User: A phenylalanine on one of the target's helices lies against both helices of my 68-residue minibinder. The target is a Cupin 2 conserved barrel domain-containing protein from leotiomyceta.

Target: MFSFFCGTTPPRTTNASNNPVMFENGRSSVEFHALGSEYAMRHTIPPMTPEHGPSIAQPPFHWHVRQGEDFRIVSGEGLFWKLVGAEPWMTLSAGPGKQATASVPPRTYHKFENASKTQPLVVDVQLDLEDYEGEQRFFRNFFGYLDDCRKSEMEPNPFQLFVFLHAADTPVALRTAE

Starting binder: NEEDEQRLAYMREMLRMLMRWFKKQRGLSGEELSVSELTPAERAYLMEFYQTYFGMSEEEVEAFLAAN

In silico complex, binder last:
Amino acid sequence: MFSFFCGTTPPRTTNASNNPVMFENGRSSVEFHALGSEYAMRHTIPPMTPEHGPSIAQPPFHWHVRQGEDFRIVSGEGLFWKLVGAEPWMTLSAGPGKQATASVPPRTYHKFENASKTQPLVVDVQLDLEDYEGEQRFFRNFFGYLDDCRKSEMEPNPFQLFVFLHAADTPVALRTAE
Amino acid sequence: NEEDEQRLAYMREMLRMLMRWFKKQRGLSGEELSVSELTPAERAYLMEFYQTYFGMSEEEVEAFLAAN
């Protein structure tokens, strides 16, 4: 087997017991809510600034094969995309008269970003959980890896990222030949 | 159909990401690396990637890479 990951691994930080789990020197975090909560977790995503650039907490385009995903903005403003290559689908924000929630069905590509240059985006996320502990392990490992890469000034290895995604059943969309 | 178009668009976005990563691992800057410029080892990584995560046959991956 060739060196599957084409690159070096950064020193790793242990995040196994913290809640919230803090990343980017405390600027971003994931807080896991109690099992049975309306939303499984709360993400805090810092604004992009000239000093720090885009947060590791902003996901790329992805989909969930069996899971729908629900979002509720707790504070700040989020820009959401549905479908690769499309215009932004909508802006969500907390506040009177604003749309604060959205849902993405399974097998629908999406991503979101903090739309503000000055304030954090705090968003509750619900997934159709079959394995609550496994989902927590995924988020701890995935963001922990990204943060460790950032600390070491290393680009994340995309092959490693897909190992995490595949293990969590949050895969790249696979079309079976049917 | 829309699902097939979206899958293909996503596959292309992933290819761009992987090609940028290969370029960076070589220490290069400037223009994007083309698929024809990949080493045999790098190409093998792409073949395994698309076969594993997209469920594609070797022939399907070859056709995709040739078209992109």

What surrounds that residue?

Expert: That is target Phe159, met by binder Leu18, Trp21 and Phe22 from helix 1, and Tyr45 and Phe49 from helix 2. The structures and outcomes here are computed by a model, so they are plausible but unverified by experiment. Each variant is compared with the working design, the best so far.

User: If we mutate binder Tyr10 to Phe, does the binder hold the target any differently?

Expert: Not really; the predicted hold is about the same. This helix 1 residue loses its packing and backbone hydrogen bond with target Phe61, but stays against Val84, Tyr109 and Val172 and adds Ala173. The hydroxyl seems dispensable here. We keep Tyr10.

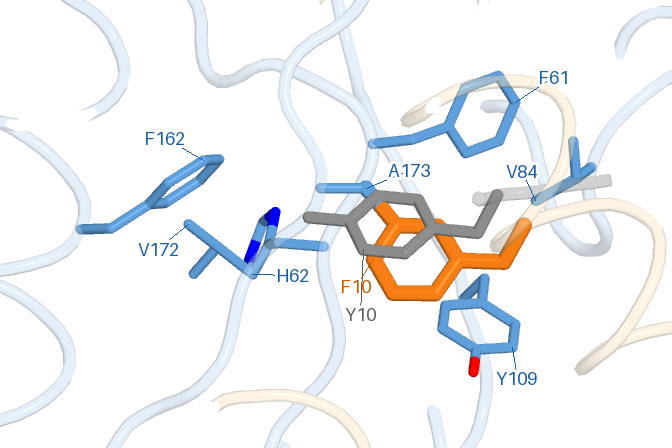
Tyr10 to Phe near target Phe61 and Tyr109, with the old side chain gray, the new one orange and target residues blue. Only one of the repeated predictions is pictured each time, with dashes for its possible hydrogen bonds; the text goes by what most predictions agree on, which may be fewer bonds.

User: Does binder Arg7 to Met leave affinity intact?

Expert: No, predicted affinity drops. Arg7, in helix 1, lies against target Arg175, while the Met variant cannot be placed reliably on the target. That contact alone hardly explains the drop. Arg7 stays.

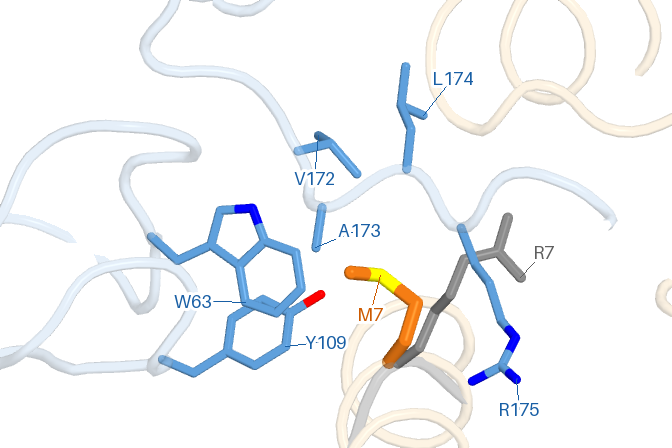
Arg7 to Met, laid onto the earlier pose, near target Leu174 and Arg175.

User: Will the target be bound less tightly after binder Trp21 to Asn?

Expert: Yes, the model expects looser binding and finds no dependable pose. From helix 1, Trp21 covers target Cys6, Asn157, Pro158 and Phe159 and hydrogen bonds to the Pro156 backbone. Small, polar Asn probably cannot replace that broad ring, so Trp21 remains.

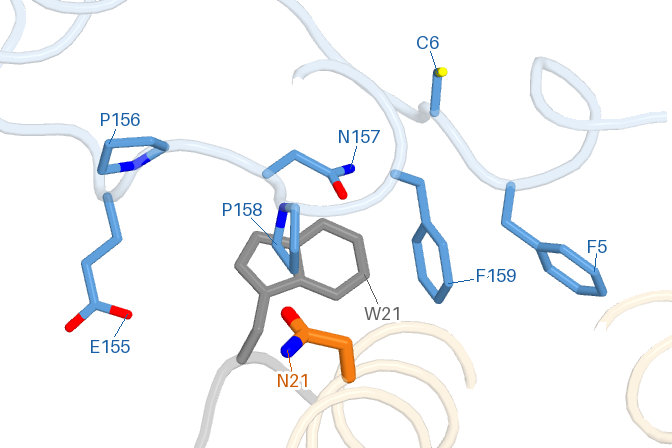
Trp21 to Asn beside target Pro156, Pro158 and Phe159.

User: With binder Gln6 to Ser and Arg7 to Ile together, does the hold change?

Expert: Not appreciably, in the prediction. Gln6 rests on target Leu83, Val84 and Tyr109 and hydrogen bonds to the Val84 backbone. Ser only grazes Trp63 and Arg107, and Ile7 finds no lasting partner. The binder shifts, bringing its Met17 onto target Leu174 and its Leu18 onto Phe162, which may compensate. Arginine is apparently not essential at position 7, but neither mutation is kept.

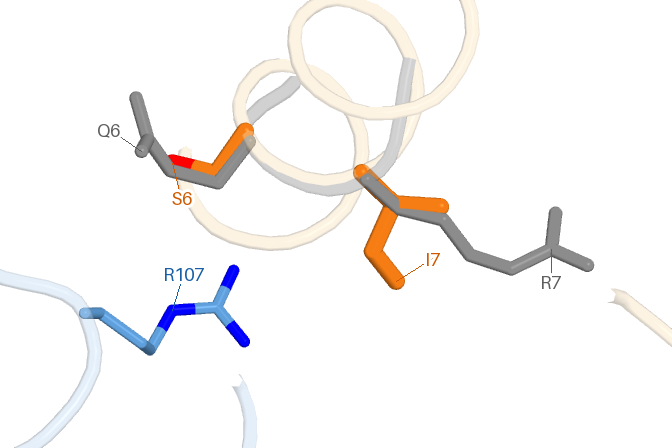
Gln6 to Ser and Arg7 to Ile near target Arg107, with the old binder laid onto the new pose.

User: Is affinity preserved with binder Glu13 to Tyr?

Expert: More than preserved: predicted affinity rises greatly. Glu13, in helix 1, merely brushes target Phe61 and Val84. Tyr packs against Phe61 and hydrogen bonds to its backbone, so a ring with a polar tip seems to suit this loop. Binder Met14 and Leu18 also gain contacts, though Met17 loses some. This becomes the working design.

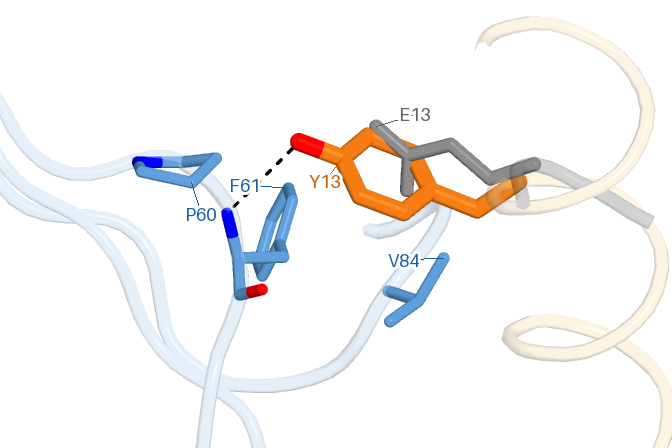
Glu13 to Tyr beside target Pro60, Phe61 and Val84.

User: Does binder Tyr45 to Asn loosen binding?

Expert: No, modelled binding is about equally tight. In the working design, this helix 2 residue touches target Phe4, and so does Asn, which suggests the ring adds little. Tyr45 stays for now.

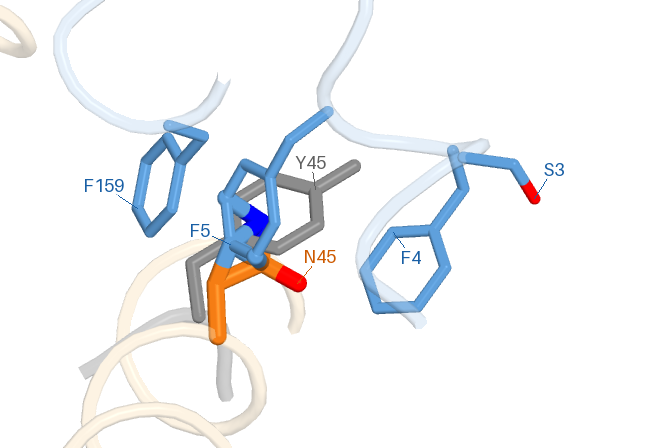
Tyr45 to Asn near target Phe4 and Phe159.

User: If we swap binder Tyr53 to Val, is the hold any different?

Expert: Yes, the predicted hold weakens. Tyr53, in helix 2, spans target Phe2, Phe162, His166 and Val172. Val keeps only Phe162 and adds Ala173, probably being too short to bridge the patch. New hydrogen bonds from binder Tyr45 do not make up the difference, and we keep Tyr53.

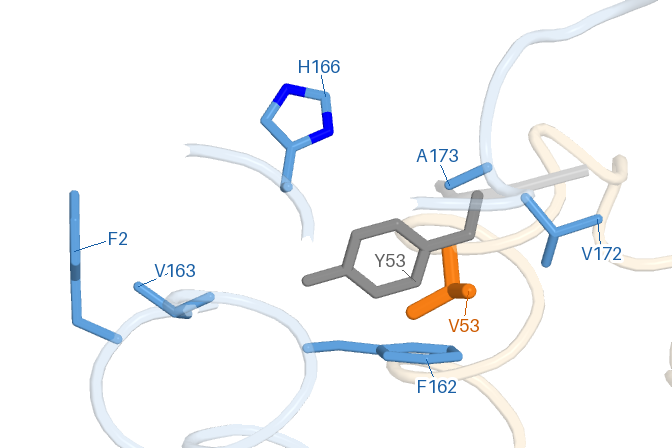
Tyr53 to Val among target Phe2, Phe162, His166 and Val172.

User: Does affinity survive binder Tyr10 to Ile?

Expert: No, computed affinity falls sharply. Ile still meets target Val84 and Tyr109 but leaves Phe61 and Val172. The pose shifts, and binder Tyr13 loses its hydrogen bond to Phe61 too. Since Phe was tolerated in the starting design, the flat ring likely matters more than the hydroxyl. Tyr10 stays.

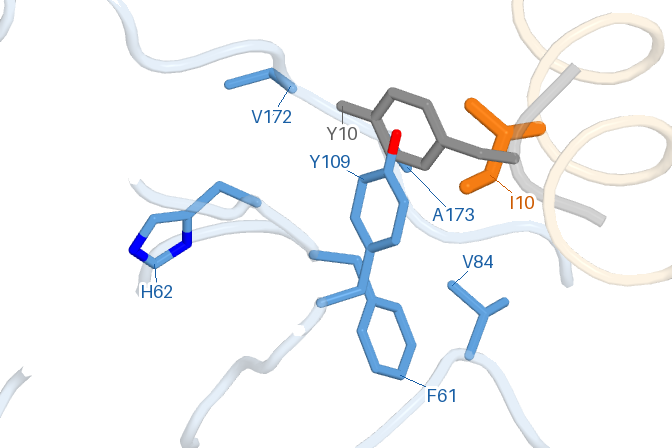
Tyr10 to Ile near target Phe61, Val84 and Tyr109.

User: Is the target bound less tightly with binder Tyr53 to Ile?

Expert: Yes, much less tightly, by prediction. Ile retains target Phe162 and Val172 but misses Phe2 and His166, and binder Leu18 comes off Phe159 and Phe162. Hydrophobicity alone seems insufficient, though the contacts do not clearly show why Ile fares worse than Val. The mutation is dropped.

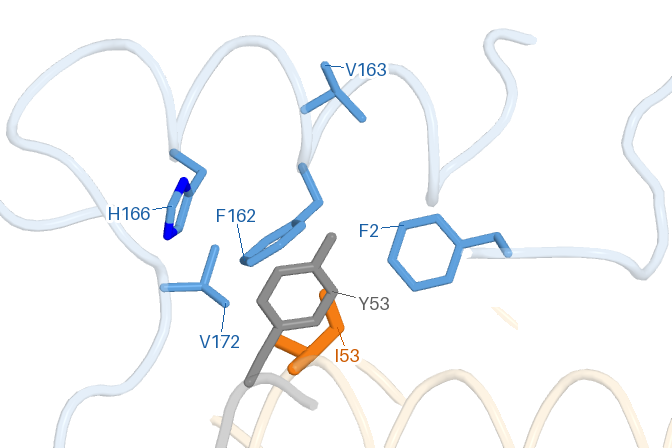
Tyr53 to Ile near target Phe162, His166 and Val172.

User: Does the binder hold on differently with its Phe54 changed to Asn?

Expert: Yes, it is expected to lose some hold. Phe54, in helix 2, covers target Val172 and Ala173. Asn keeps only Ala173, and binder Phe49 also leaves Val172. A short amide is probably a poor cover for this nonpolar loop, so we retain Phe54.

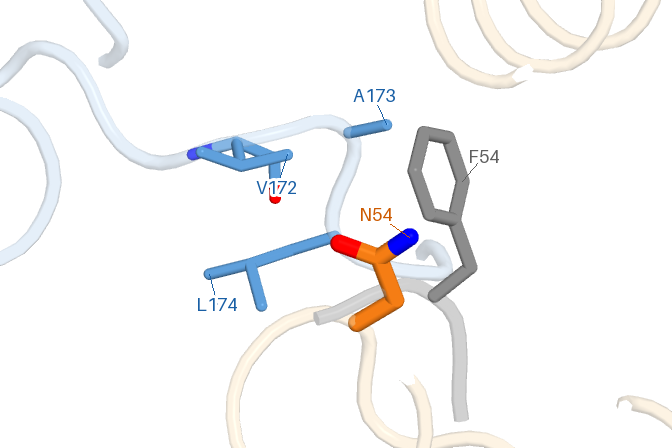
Phe54 to Asn beside target Val172, Ala173 and Leu174.

User: Do binder Tyr53 to Arg and Gly55 to Arg leave affinity intact?

Expert: No, predicted affinity drops steeply. Arg53 keeps only target Val172 from the tyrosine's partners. In the following binder loop, Gly55 skims target Arg175, and Arg55 only skims Leu174. Lost aromatic packing or added positive charge near Arg175 could be responsible, but the mutations cannot be separated. Both are discarded.

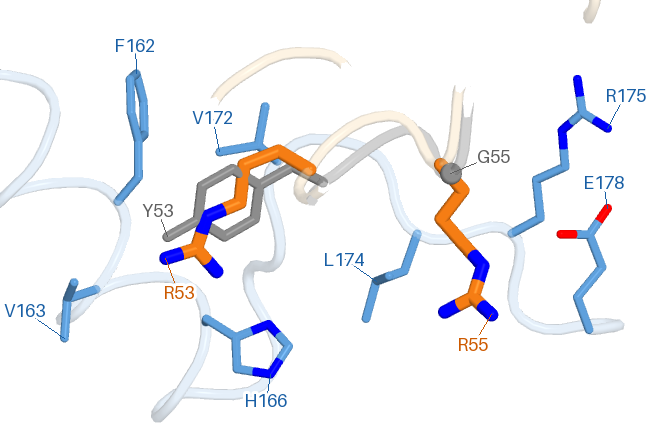
Tyr53 to Arg and Gly55 to Arg near target Phe162, Val172 and Arg175.

User: Will binding be looser after binder Thr52 to Glu?

Expert: No, it is predicted to be much the same. This helix 2 position gives up target Phe2 but keeps its hydrogen bond to Arg175, which uses the binder's backbone and so needs no particular side chain. Binder Tyr45 picks up Phe2, perhaps compensating. Thr52 stays.

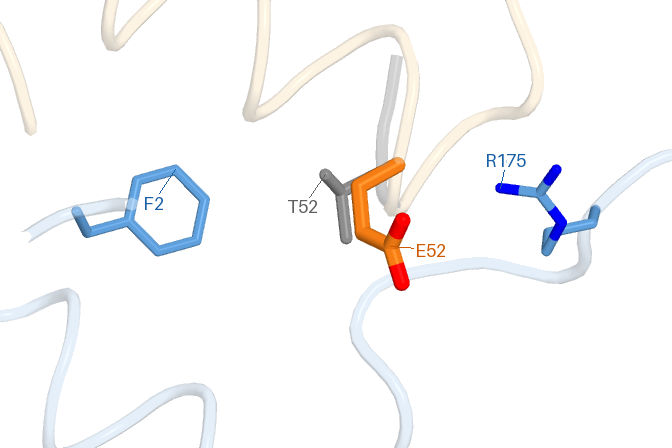
Thr52 to Glu near target Phe2 and Arg175.

User: If we combine binder Tyr45 to Met and Phe54 to Met, does the hold change?

Expert: Yes, the modelled hold improves. Where Tyr45 touches target Phe4, Met45 also reaches Ser3 and Phe159. Met54 preserves the packing on Val172 and Ala173, and binder Phe22 gains Phe159. Flexible, nonpolar side chains may fit these surfaces well, but neither mutation can be credited alone. Both enter the working design.

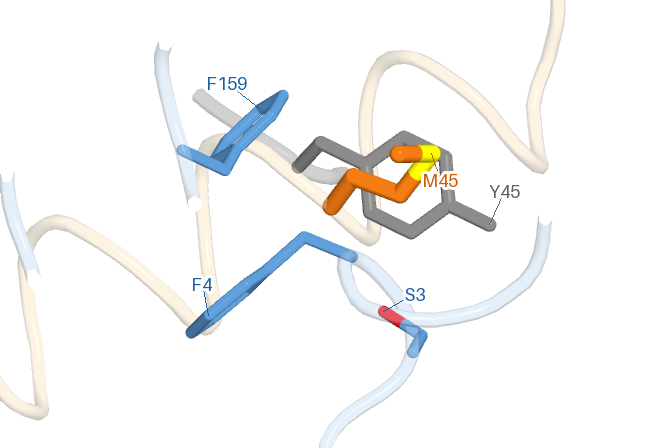
Tyr45 to Met beside target Ser3, Phe4 and Phe159.

User: Is affinity unchanged by binder Leu18 to Phe?

Expert: No, predicted affinity increases. This helix 1 position keeps the same partners, target Pro158, Phe159 and Phe162, but the larger ring plausibly fills the space between them better. Binder Tyr10 and Tyr13 now reach Phe162 as well. Phe18 joins the working design.

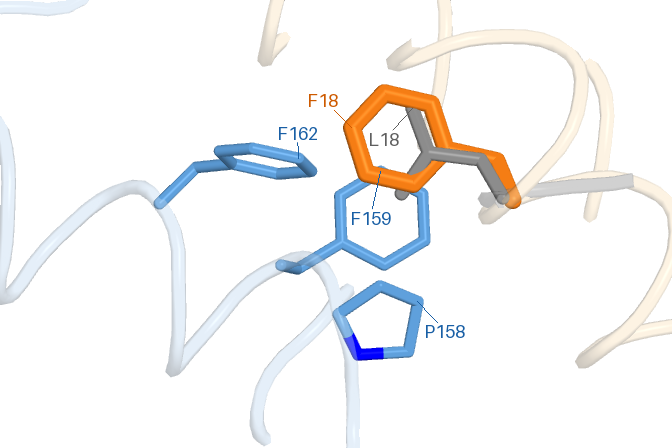
Leu18 to Phe against target Pro158, Phe159 and Phe162.

User: Will the target be held less tightly after binder Glu48 to Gln and Tyr53 to Glu?

Expert: Yes, less tightly, according to the model. Glu48, in helix 2, packs on target Phe2 and Phe4 and hydrogen bonds to the side chain and backbone of Ser3; Gln keeps only Phe4. Tyr53 now rests on Val163 and His166, while Glu keeps Val163 and meets His166 through a hydrogen bond instead. Either mutation could account for the loss, and neither is kept.

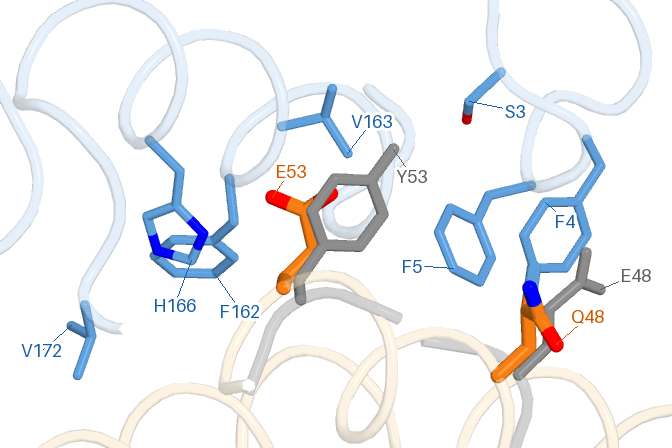
Glu48 to Gln and Tyr53 to Glu near target Ser3, Phe4, Val163 and His166.

User: Which design comes out best?

Expert: The one carrying Glu13 to Tyr, Leu18 to Phe, Tyr45 to Met and Phe54 to Met. It is predicted to bind far better than the start, with a confidently modelled interface.

Final binder: NEEDEQRLAYMRYMLRMFMRWFKKQRGLSGEELSVSELTPAERAMLMEFYQTYMGMSEEEVEAFLAAN

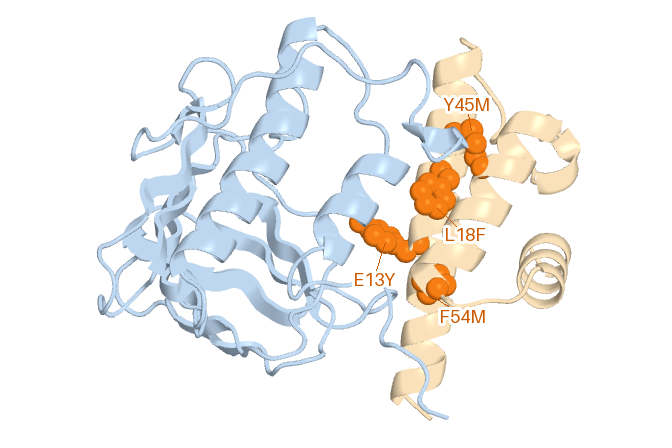
The final complex, with the target pale blue, the binder pale orange and the side chains that differ from the start as orange spheres.

User: What does this target want from a binder?

Expert: The predictions favor broad nonpolar cover over target Pro158, Phe159 and Phe162, supplied by binder Phe18 and Trp21 with Met14, Met17, Phe22 and Phe49 around them. At the target's Phe61 loop, they favor an aromatic ring at binder position 10 and a tyrosine at 13 that both packs and hydrogen bonds to the backbone.

On helix 2, they favor Tyr53 by target His166 and a sizeable nonpolar residue at 54 over Val172 and Ala173, with Met45 and Met54 supported as a pair. Glu48 is worth keeping for its bonds to Ser3, though its role is not isolated. Binder positions 45 and 52 appear more forgiving.

The predictions argue against Asn at 21 or 54, Met at 7, and branched aliphatic replacements for the rings at 10 and 53. Charged residues at 53 also fare poorly, though only alongside other mutations.